The binder covers one continuous face of the target: a mostly nonpolar sheet surface bordered by loops rich in proline and lysine, with a little polar and charged chemistry at the edges. The target is ferrous iron transport protein A from Eubacteriales, a small protein linked to bacterial iron uptake. The binder is a nanobody, numbered here by simple count along its chain.

Target sequence: MSVKYLSFLKPGQTGTVKEILPCGEMRRRLLDIGLIPDTGVECVGKSPAGDPKAYMIRGAVIAIRSEDCRNILLY

Starting binder sequence: QVQLVETGGGLVQAGGSLRLSCATSGFIGSHYLEGWYRQAPGKERELVASIDSDGETNYADSVKGRFTISRDNAKNTISLEMNSLKPDDTAVYYCNIIDFDGPYSSNWGQGTQVTVSS

Folding the sequences together gives this model.
């Protein structure tokens, strides 16, 4: 059984948030911008190194570095 | 602080073409994502096209083959060439830039209206 993380999405791919596991202070910031369970997300682009990536969440575009919060699970 | 100014919107008949431009100023980052987004009445804002600092592009399925995003580094502009326009393309179009080395989000501007009549 494989685990699917938000950071696995490539540009153009979508997912639905299943769970946001503890990741320190970043978790509160993510919840404040509406990244909560059952929220649809789309990867809209990436840095040249492949991390961070930018995501569309409820009409907003934000960048999330995997080292700041890698524990965002998708269905 | 980055400032973004969208221009080039207007009224056009179906099958027509428009070219949108986005002037960027104040941006000095090396790793970024630029993009065009749109919002039709009663709908959420959606990605139209993005281009990263290496020139890799991503397009919404609904615009592939009809729209082209490009960047002119000499003019610090991003453009969206829109061909074969359809009434469903009617929306306010916004440009946006994400600086991967700085603030992870930006405010949306006023945008530029594109109206495609049948």
């Amino acid at each position: 059984m494989s685990v699917k993380y938000l950071s696995f999405l490539k540009p153009g791919q979508t997912g639905t948030v299943k769970e946001i596991l503890p990741c320190g202070e970043m978790r509160r910031r993510l919840l404040d911008i509406g990244l909560i369970p059952d929220t649809g997300v789309e990867c809209v682009g990436k840095s040249p190194a492949g991390d961070p990536k930018a995501y569309m969440i409820r009409g907003a575009v934000i960048a999330i570095r995997s080292e700041d919060c890698r524990n965002i699970l998708l269905y | 602080q980055v400032q973004l100014v969208e221009t080039g919107g207007g009224l056009v008949q179906a099958g027509g073409s428009l070219r949108l431009s986005c002037a960027t100023s104040g941006f000095i980052g090396s790793h970024y994502l630029e993009g065009w987004y749109r919002q039709a009445p009663g709908k959420e804002r959606e990605l139209v096209a993005s281009i990263d600092s290496d020139g890799e592009t991503n397009y919404a399925d609904s615009v592939k083959g009809r729209f082209t995003i490009s960047r002119d580094n000499a003019k610090n502009t991003i453009s969206l060439e829109m061909n074969s326009l359809k009434p469903d393309d009617t929306a306010v179009y916004y440009c946006n830039i994400i600086d991967f080395d700085g603030p992870y989000s930006s405010n949306w501007g006023q945008g530029t209206q594109v109206t495609v009549s049948s």

In the starting model, the binder's L33 (CDR1) and L47 (framework) pack on the target's V44, while S50 (CDR2) hydrogen-bonds to the backbone of V44. From CDR3, F100 lies across the target's K46, S47, P52, K53, A54 and A63, I98 packs on V61, and Y104 meets A63 and R65. H31 and D54 touch P48, N58 touches P11, and E56 forms a salt bridge with K46. Framework residues Y37 and W108 add contacts to M56 and V61.

Nothing here was measured in a laboratory: a model predicts each structure, and its judgement of the interface decides each outcome. A variant replaces the best design so far only when it is predicted to be better.

## Variant 1: positions 96 and 100

How does predicted binding shift, if at all, with N to R at position 96 and F to M at position 100, both in CDR3?

It shifts sharply downward. N96 only grazes the target's V61, but F100 spans K46, S47, P52, K53, A54 and A63. With both mutations, the model finds no placement it trusts. M is nonpolar like F but has no aromatic ring, which may matter on this broad surface; the pair can't be separated.

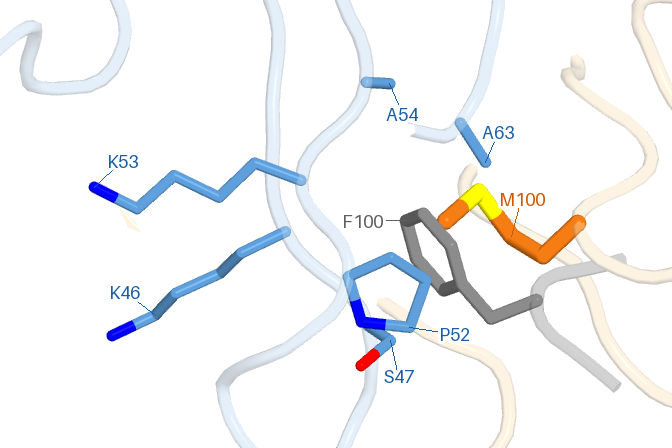
Close-up of F to M at position 100, with the old side chain gray, the new one orange and the target's K46, S47, P52, K53, A54 and A63 blue. Only one of the repeated predictions is pictured each time, with dashes for its possible hydrogen bonds; the discussion ignores those that don't recur across predictions.

## Variant 2: positions 98 and 104

Do I to P at position 98 and Y to I at position 104, both in CDR3, compromise predicted binding relative to the best design so far?

Yes, they compromise it heavily. I98 packs on the target's V61, while Y104 packs on A63, shares a backbone hydrogen bond with it and also bonds to R65. No reliable pose remains to show what replaces these contacts. Losing the aromatic ring at 104 may contribute, but P98 could be just as responsible.

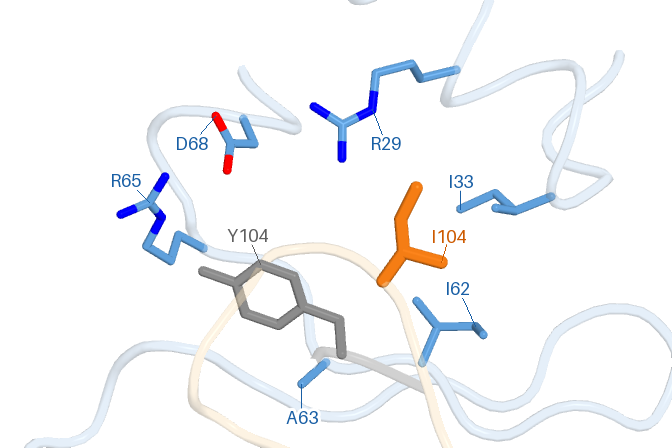
Close-up of Y to I at position 104, with the target's R29, I33, I62, A63, R65 and D68.

## Variant 3: positions 31 and 100

Do H to I at position 31 in CDR1 and F to I at position 100 in CDR3 strengthen the binder's predicted hold on the target?

No, predicted binding gets weaker. I31 moves from the target's P48 to S47. I100 keeps K46, S47 and P52 but loses K53, A54 and A63, probably because I is smaller than F. Elsewhere, Y104 gains packing on I62 but loses its hydrogen bonds to A63 and R65.

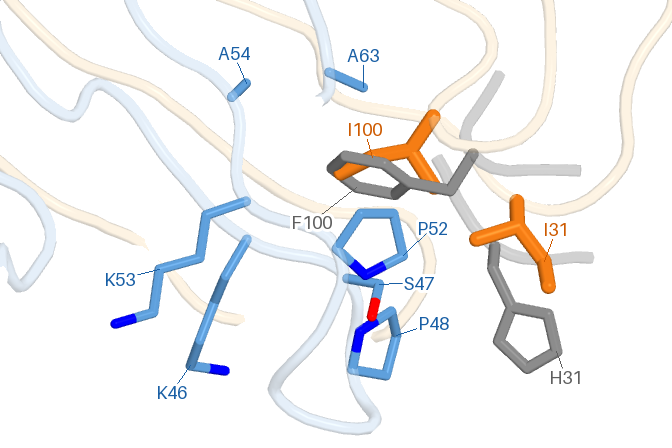
Close-up of F to I at position 100 and H to I at position 31, with the target's K46, S47, P48, P52, K53, A54 and A63.

## Variant 4: positions 33 and 104

How does predicted binding shift with L to K at position 33 in CDR1 and Y to H at position 104 in CDR3?

It drops a long way. L33 packs on the target's V44 and G45, and Y104 contacts A63 and R65; the variant yields no dependable pose. A likely contributor is K33, which brings a positive charge to a spot where a nonpolar side chain had been resting on V44. The share due to H104 is unknown.

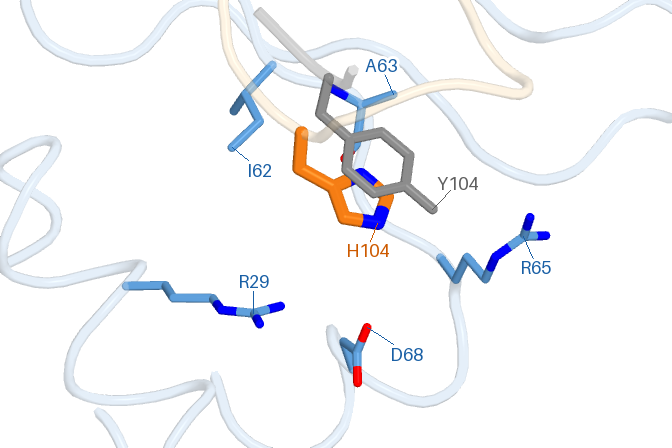
Close-up of Y to H at position 104, with the target's R29, I62, A63, R65 and D68.

## Variant 5: positions 31 and 98

Do H to N at position 31 in CDR1 and I to L at position 98 in CDR3 compromise predicted binding?

No, the pair is a predicted improvement. N31 trades H31's packing on the target's P48 for a hydrogen bond to S47. L98 keeps V61 and adds A54 and A63, a good match for a nonpolar side chain. Y37 also gains V44, R45 gains M56 and D52 gains P48, while Y104 loses its contacts with A63 and R65. The gain belongs to the pair, and both N31 and L98 are carried forward.

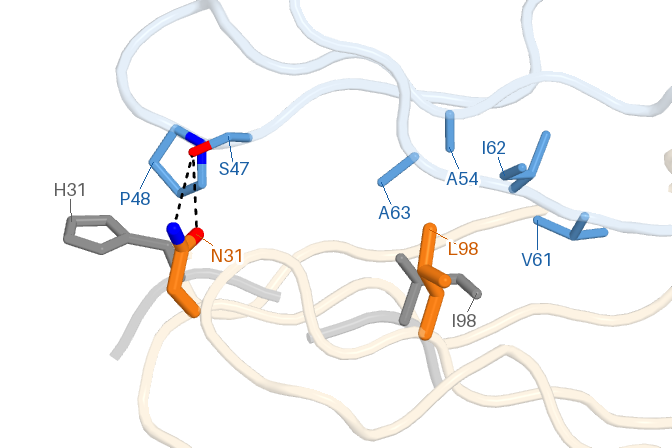
Close-up of I to L at position 98 and H to N at position 31, with the target's S47, P48, A54, V61, I62 and A63.

## Variant 6: positions 52, 53 and 104

Do D to H at position 52 and S to N at position 53, both in CDR2, strengthen predicted binding when joined by Y to F at position 104 in CDR3?

No, it is predicted to weaken. H52 still packs on the target's P48, as D52 does. S53's faint touch on P48 disappears with N53. F104 gains I62, and E56 regains a salt bridge with K46. Those gains sit oddly beside the weaker prediction, and the contacts don't explain it.

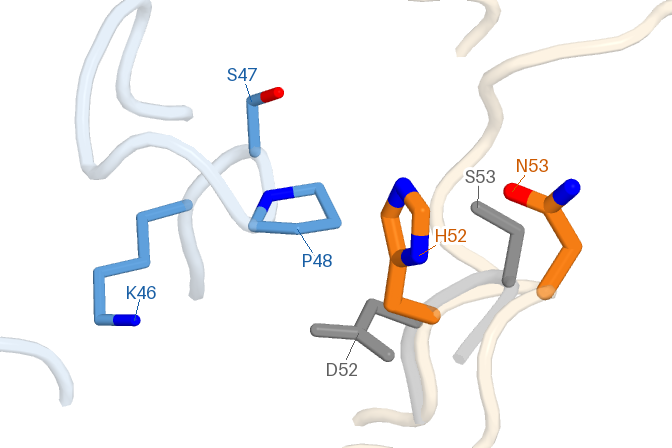
Close-up of D to H at position 52 and S to N at position 53, with the target's K46, S47 and P48.

## Variant 7: positions 50, 52 and 100

How does predicted binding shift with S to L at position 50 and D to F at position 52, both in CDR2, plus F to Y at position 100 in CDR3?

It falls steeply, and the model offers no pose to rely on. S50 hydrogen-bonds to the backbone of the target's V44, D52 packs on P48, and F100 covers its wide patch. L50 has a nonpolar side chain that cannot make S50's hydrogen bond, a plausible part of the loss, though three mutations are involved.

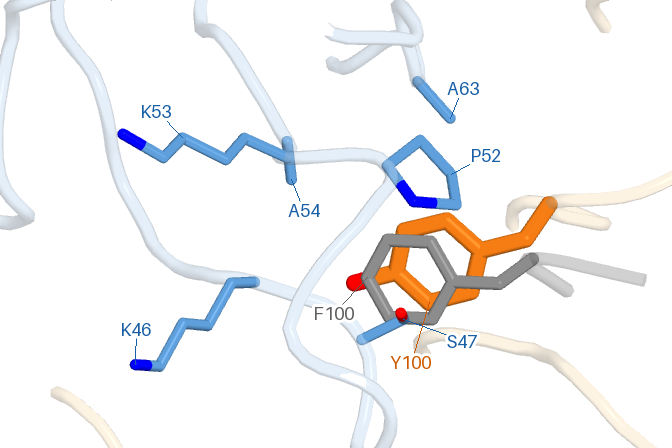
Close-up of F to Y at position 100, with the target's K46, S47, P52, K53, A54 and A63.

## Variant 8: positions 52 and 104

Do D to H at position 52 in CDR2 and Y to F at position 104 in CDR3 compromise predicted binding, now that S53 is left alone?

Yes, they compromise it. H52 keeps its packing on the target's P48, and E56 again pairs with K46. F104 merely grazes V61, and N31 loses its hydrogen bond to S47. That loss may contribute, but the contacts don't settle the matter. N53 is evidently not needed for a predicted decline with these two mutations.

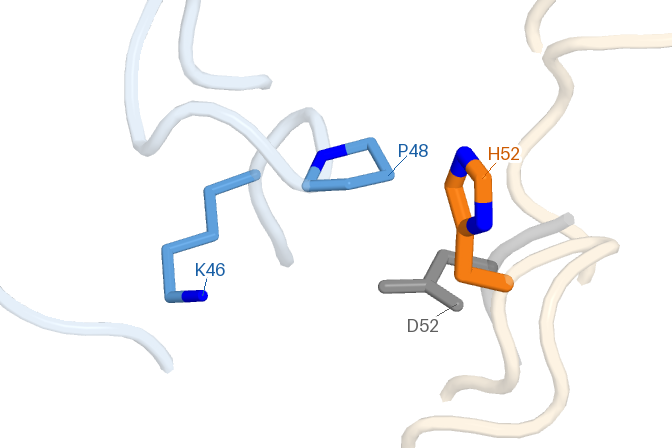
Close-up of D to H at position 52, with the target's K46 and P48.

## Variant 9: positions 31, 96 and 106

Do N to Q at position 31 in CDR1, N to F at position 96 and S to L at position 106, the last two in CDR3, strengthen predicted binding?

No, predicted binding becomes much weaker. N31 hydrogen-bonds to the target's S47, N96 brushes V61, and S106 has no steady contact. The variant has no trustworthy pose. All three new side chains are larger than the old ones, so crowding is possible, but no single mutation can be blamed.

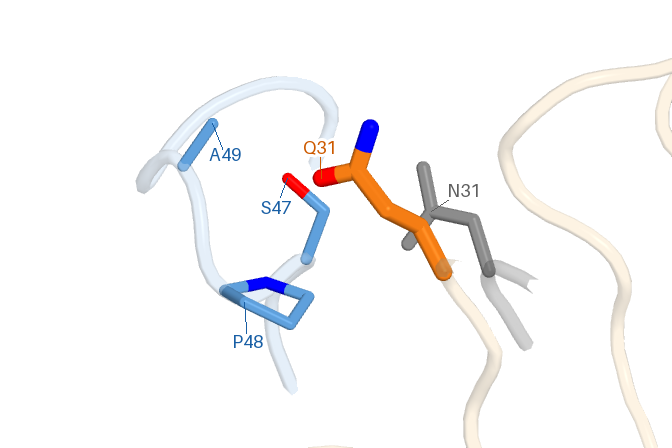
Close-up of N to Q at position 31, with the target's S47, P48 and A49.

## Variant 10: positions 33, 100 and 106

How does predicted binding shift with L to V at position 33 in CDR1, F to W at position 100 and S to T at position 106, both in CDR3?

It shifts far downward. W100 keeps every target contact F100 makes, and position 106 touches nothing before or after. V33, however, loses V44 and G45, perhaps because V is shorter than L. The hydrogen bonds from N31 to S47 and from S50 to V44's backbone also go, as does D52's packing on P48. R45 gains a hydrogen bond to G59's backbone.

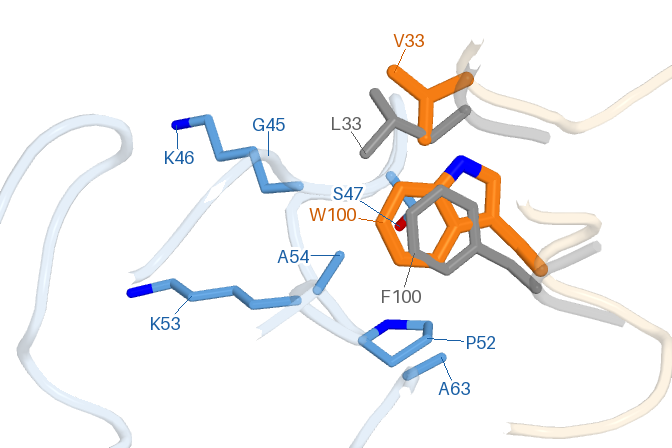
Close-up of F to W at position 100 and L to V at position 33, with the target's G45, K46, S47, P52, K53, A54 and A63.

## Variant 11: positions 54 and 100

Do D to I at position 54 in CDR2 and F to D at position 100 in CDR3 compromise predicted binding?

Yes, severely. D54 packs on the target's P48, and F100 covers K46, S47, P52, K53, A54 and A63. The variant has no pose worth reading. D100 is small and charged, so it probably cannot replace the broad packing of an aromatic ring, even with lysines nearby. The effect of I54 remains hidden.

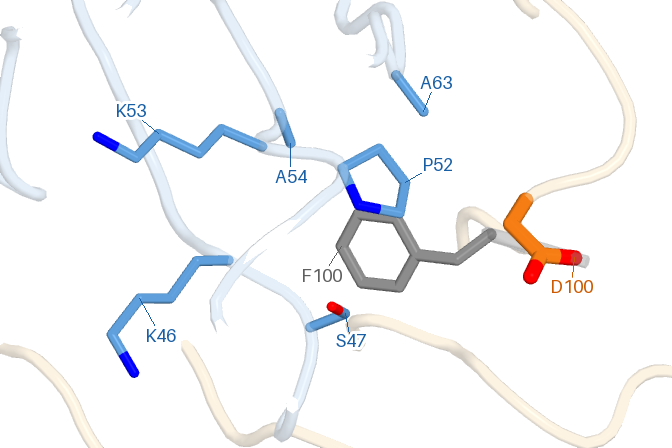
Close-up of F to D at position 100, with the target's K46, S47, P52, K53, A54 and A63.

## Variant 12: positions 31, 52 and 54

Do N to D at position 31 in CDR1, and D to I at position 52 and D to E at position 54 in CDR2, strengthen predicted binding?

No, it is predicted to be weaker. D31 gives up N31's hydrogen bond to the target's S47 and packs on P48 instead. I52 and E54 both keep P48, while the unchanged F100 loses A63. The contacts show modest losses but don't identify which mutation matters.

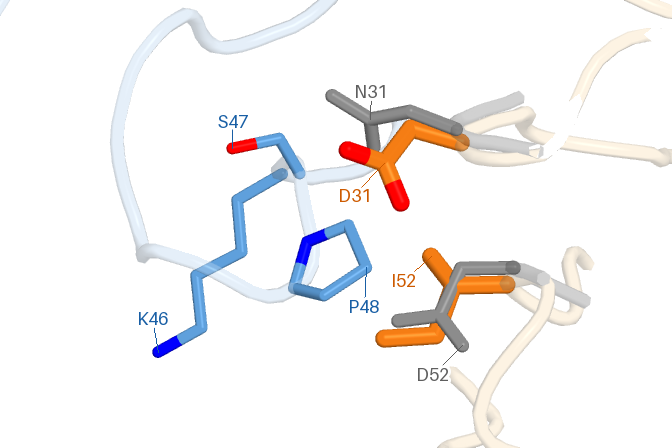
Close-up of D to I at position 52 and N to D at position 31, with the target's K46, S47 and P48.

## Variant 13: positions 52 and 100

How does predicted binding shift with D to T at position 52 in CDR2 and F to Y at position 100 in CDR3?

It shifts downward. Y100 retains all of F100's packing and adds a hydrogen bond to the backbone of the target's K46. T52, by contrast, makes only slight contact with K46 and P48, where D52 had packed on P48. That weaker contact may contribute, but a cost from Y100 can't be excluded.

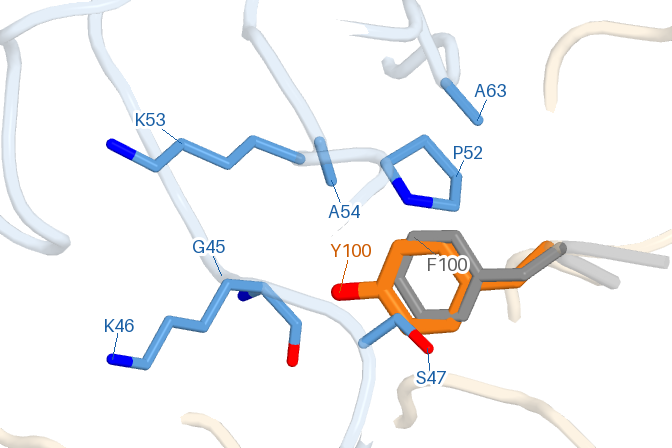
Close-up of F to Y at position 100, with the target's G45, K46, S47, P52, K53, A54 and A63.

## Variant 14: positions 52 and 58

Do D to E at position 52 and N to A at position 58, both in CDR2, compromise predicted binding?

No, the variant roughly matches the best design so far, which stays in place. E52 leaves the target's P48 to pack on K46 and form a salt bridge with it, as opposite charges allow. E56 gains a salt bridge with K46 too. A58 still packs on P11, so that contact doesn't seem to need N's polar group. Extra charge pairing brings no predicted gain here.

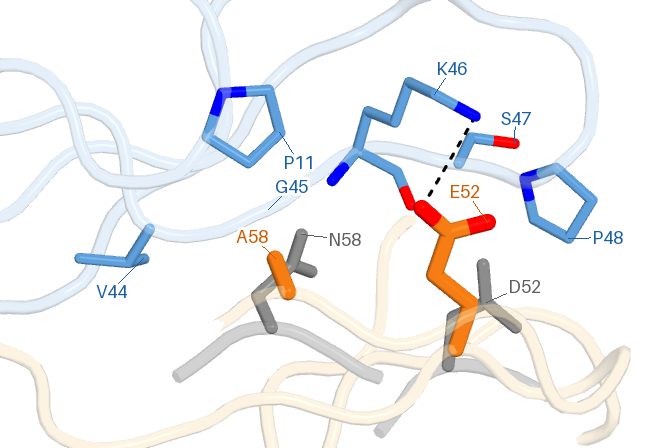
Close-up of D to E at position 52 and N to A at position 58, with the target's P11, V44, G45, K46, S47 and P48.

## Variant 15: positions 100 and 106

Do F to K at position 100 and S to D at position 106, both in CDR3, strengthen predicted binding?

No, it is predicted to be far weaker, with no credible pose. F100 packs on a patch that includes the target's K46 and K53; S106 has no steady contact. K100 replaces a ring with a positive charge near two others, so repulsion is a reasonable inference. D106 may also play a part.

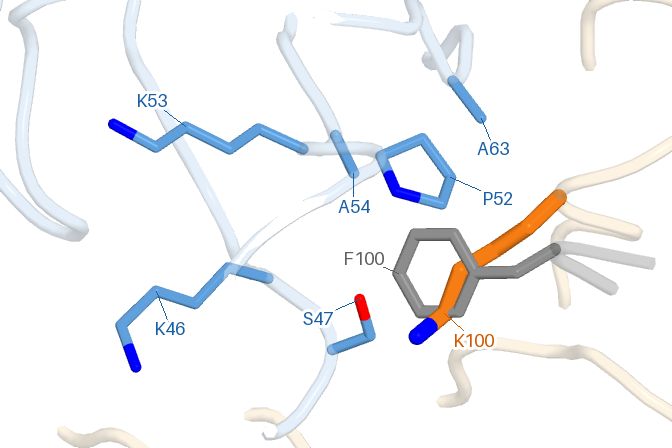
Close-up of F to K at position 100, with the target's K46, S47, P52, K53, A54 and A63.

## Variant 16: positions 31 and 98

How does predicted binding shift with N to V at position 31 in CDR1 and L to R at position 98 in CDR3?

It shifts strongly downward. N31 hydrogen-bonds to the target's S47, and L98 packs on A54, V61 and A63. The model no longer places the binder with confidence. R98 would bring a charge to a nonpolar patch, a likely handicap, though V31 also removes a polar side chain.

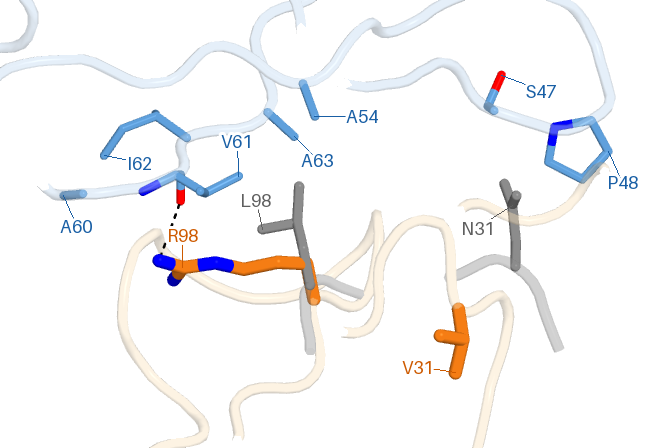
Close-up of L to R at position 98 and N to V at position 31, with the target's S47, P48, A54, A60, V61, I62 and A63.

## Variant 17: positions 52, 54 and 102

Do D to H at position 52 and D to G at position 54, both in CDR2, compromise predicted binding when combined with G to I at position 102 in CDR3?

No, together they are a predicted improvement. H52 keeps its packing on the target's P48, G54 barely reaches it, and I102 makes no steady contact. N31 loses its hydrogen bond to S47, F100 loses A63 and W108 loses M56. The contacts therefore don't explain the gain. H52, G54 and I102 are all carried forward, with no way to divide the credit.

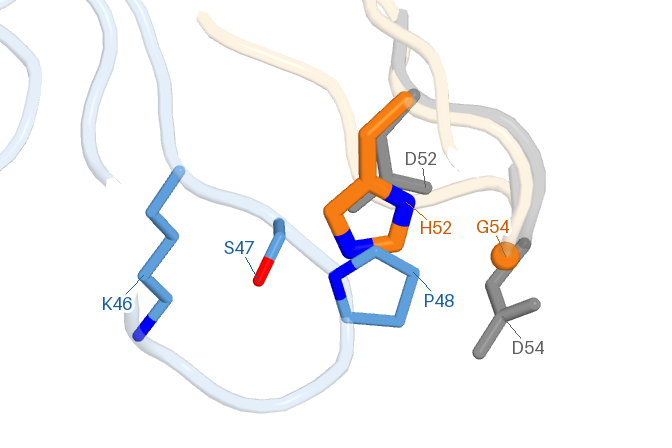
Close-up of D to H at position 52 and D to G at position 54, with the target's K46, S47 and P48.

## Variant 18: positions 58 and 104

Do N to Q at position 58 in CDR2 and Y to K at position 104 in CDR3 strengthen predicted binding?

No, predicted binding gets weaker. Q58 still packs on the target's P11, and F100 regains A63. In the best design so far, Y104 packs on M26 and R29; K104 loses both and only skims I33. Placing a positive K near the positive R29 is probably unfavorable.

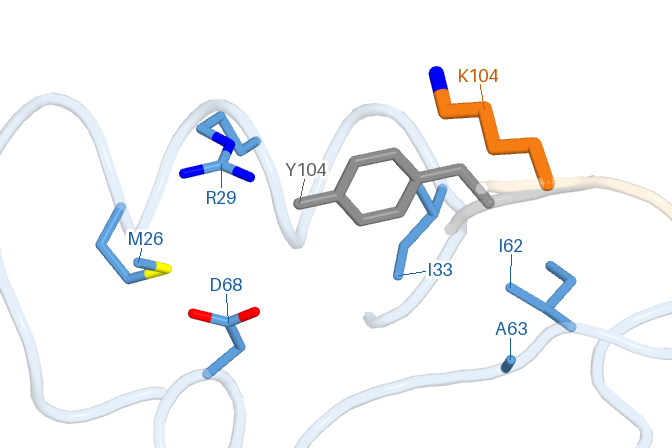
Close-up of Y to K at position 104, with the target's M26, R29, I33, I62, A63 and D68.

## Variant 19: positions 34 and 104

How does predicted binding shift with E to R at position 34 in CDR1 and Y to F at position 104 in CDR3?

It shifts upward. F104 keeps the target's M26 and R29, adds L30, I33 and I62, and gains a backbone hydrogen bond with A63. A nonpolar ring suits that mostly nonpolar group. Position 34 has no steady contact before or after, but R34 may still matter indirectly. Both mutations join the best design so far.

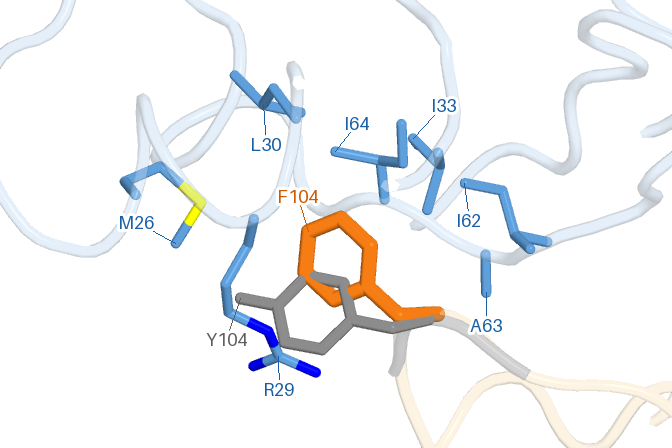
Close-up of Y to F at position 104, with the target's M26, R29, L30, I33, I62, A63 and I64.

## The overall best

The last variant is the overall best, predicted to be far better than the starting design. It carries N31, R34, H52, G54, L98, I102 and F104.

Final binder sequence: QVQLVETGGGLVQAGGSLRLSCATSGFIGSNYLRGWYRQAPGKERELVASIHSGGETNYADSVKGRFTISRDNAKNTISLEMNSLKPDDTAVYYCNILDFDIPFSSNWGQGTQVTVSS

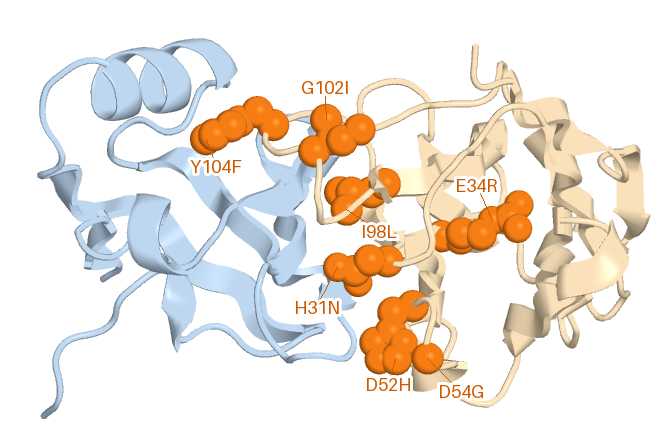
The whole final complex, with the target pale blue, the binder pale orange and the side chains that differ from the start shown as orange spheres.

## What this target wants from a binder

The predictions favor a nonpolar core. Position 33 appears to want L against the target's V44 and G45; variants with K or V there fall far. Position 98 favors L beside A54, V61, I62 and A63, while P and R appear only in large declines. Position 100 favors F across K46, S47, P52, K53 and A54. No substitute there accompanies a gain, and even W and Y, which can keep the packing, come with declines. All these variants carry other mutations too, so the lessons are strong hints, not isolated effects.

Position 104 depends on context. F accompanies declines in two earlier variants, then a gain once it reaches the helix residues M26, R29, L30 and I33. I, H and K never accompany a gain.

At the edges, small polar side chains have a role. S50 bonds to V44's backbone, and S106 does the same with V61's in the final model. Position 52 tolerates E and ends with H on P48, though H also appears in weaker variants. Position 58 needs only modest contact with P11. N at position 31 arrives with a gain, yet its bond to S47 is later lost without harm to the prediction.

What to avoid is charge on the nonpolar patch, loss of bulk at 33 or 100, and faith in contact tallies alone: added salt bridges to K46 bring no predicted gain, and one improvement comes despite lost contacts.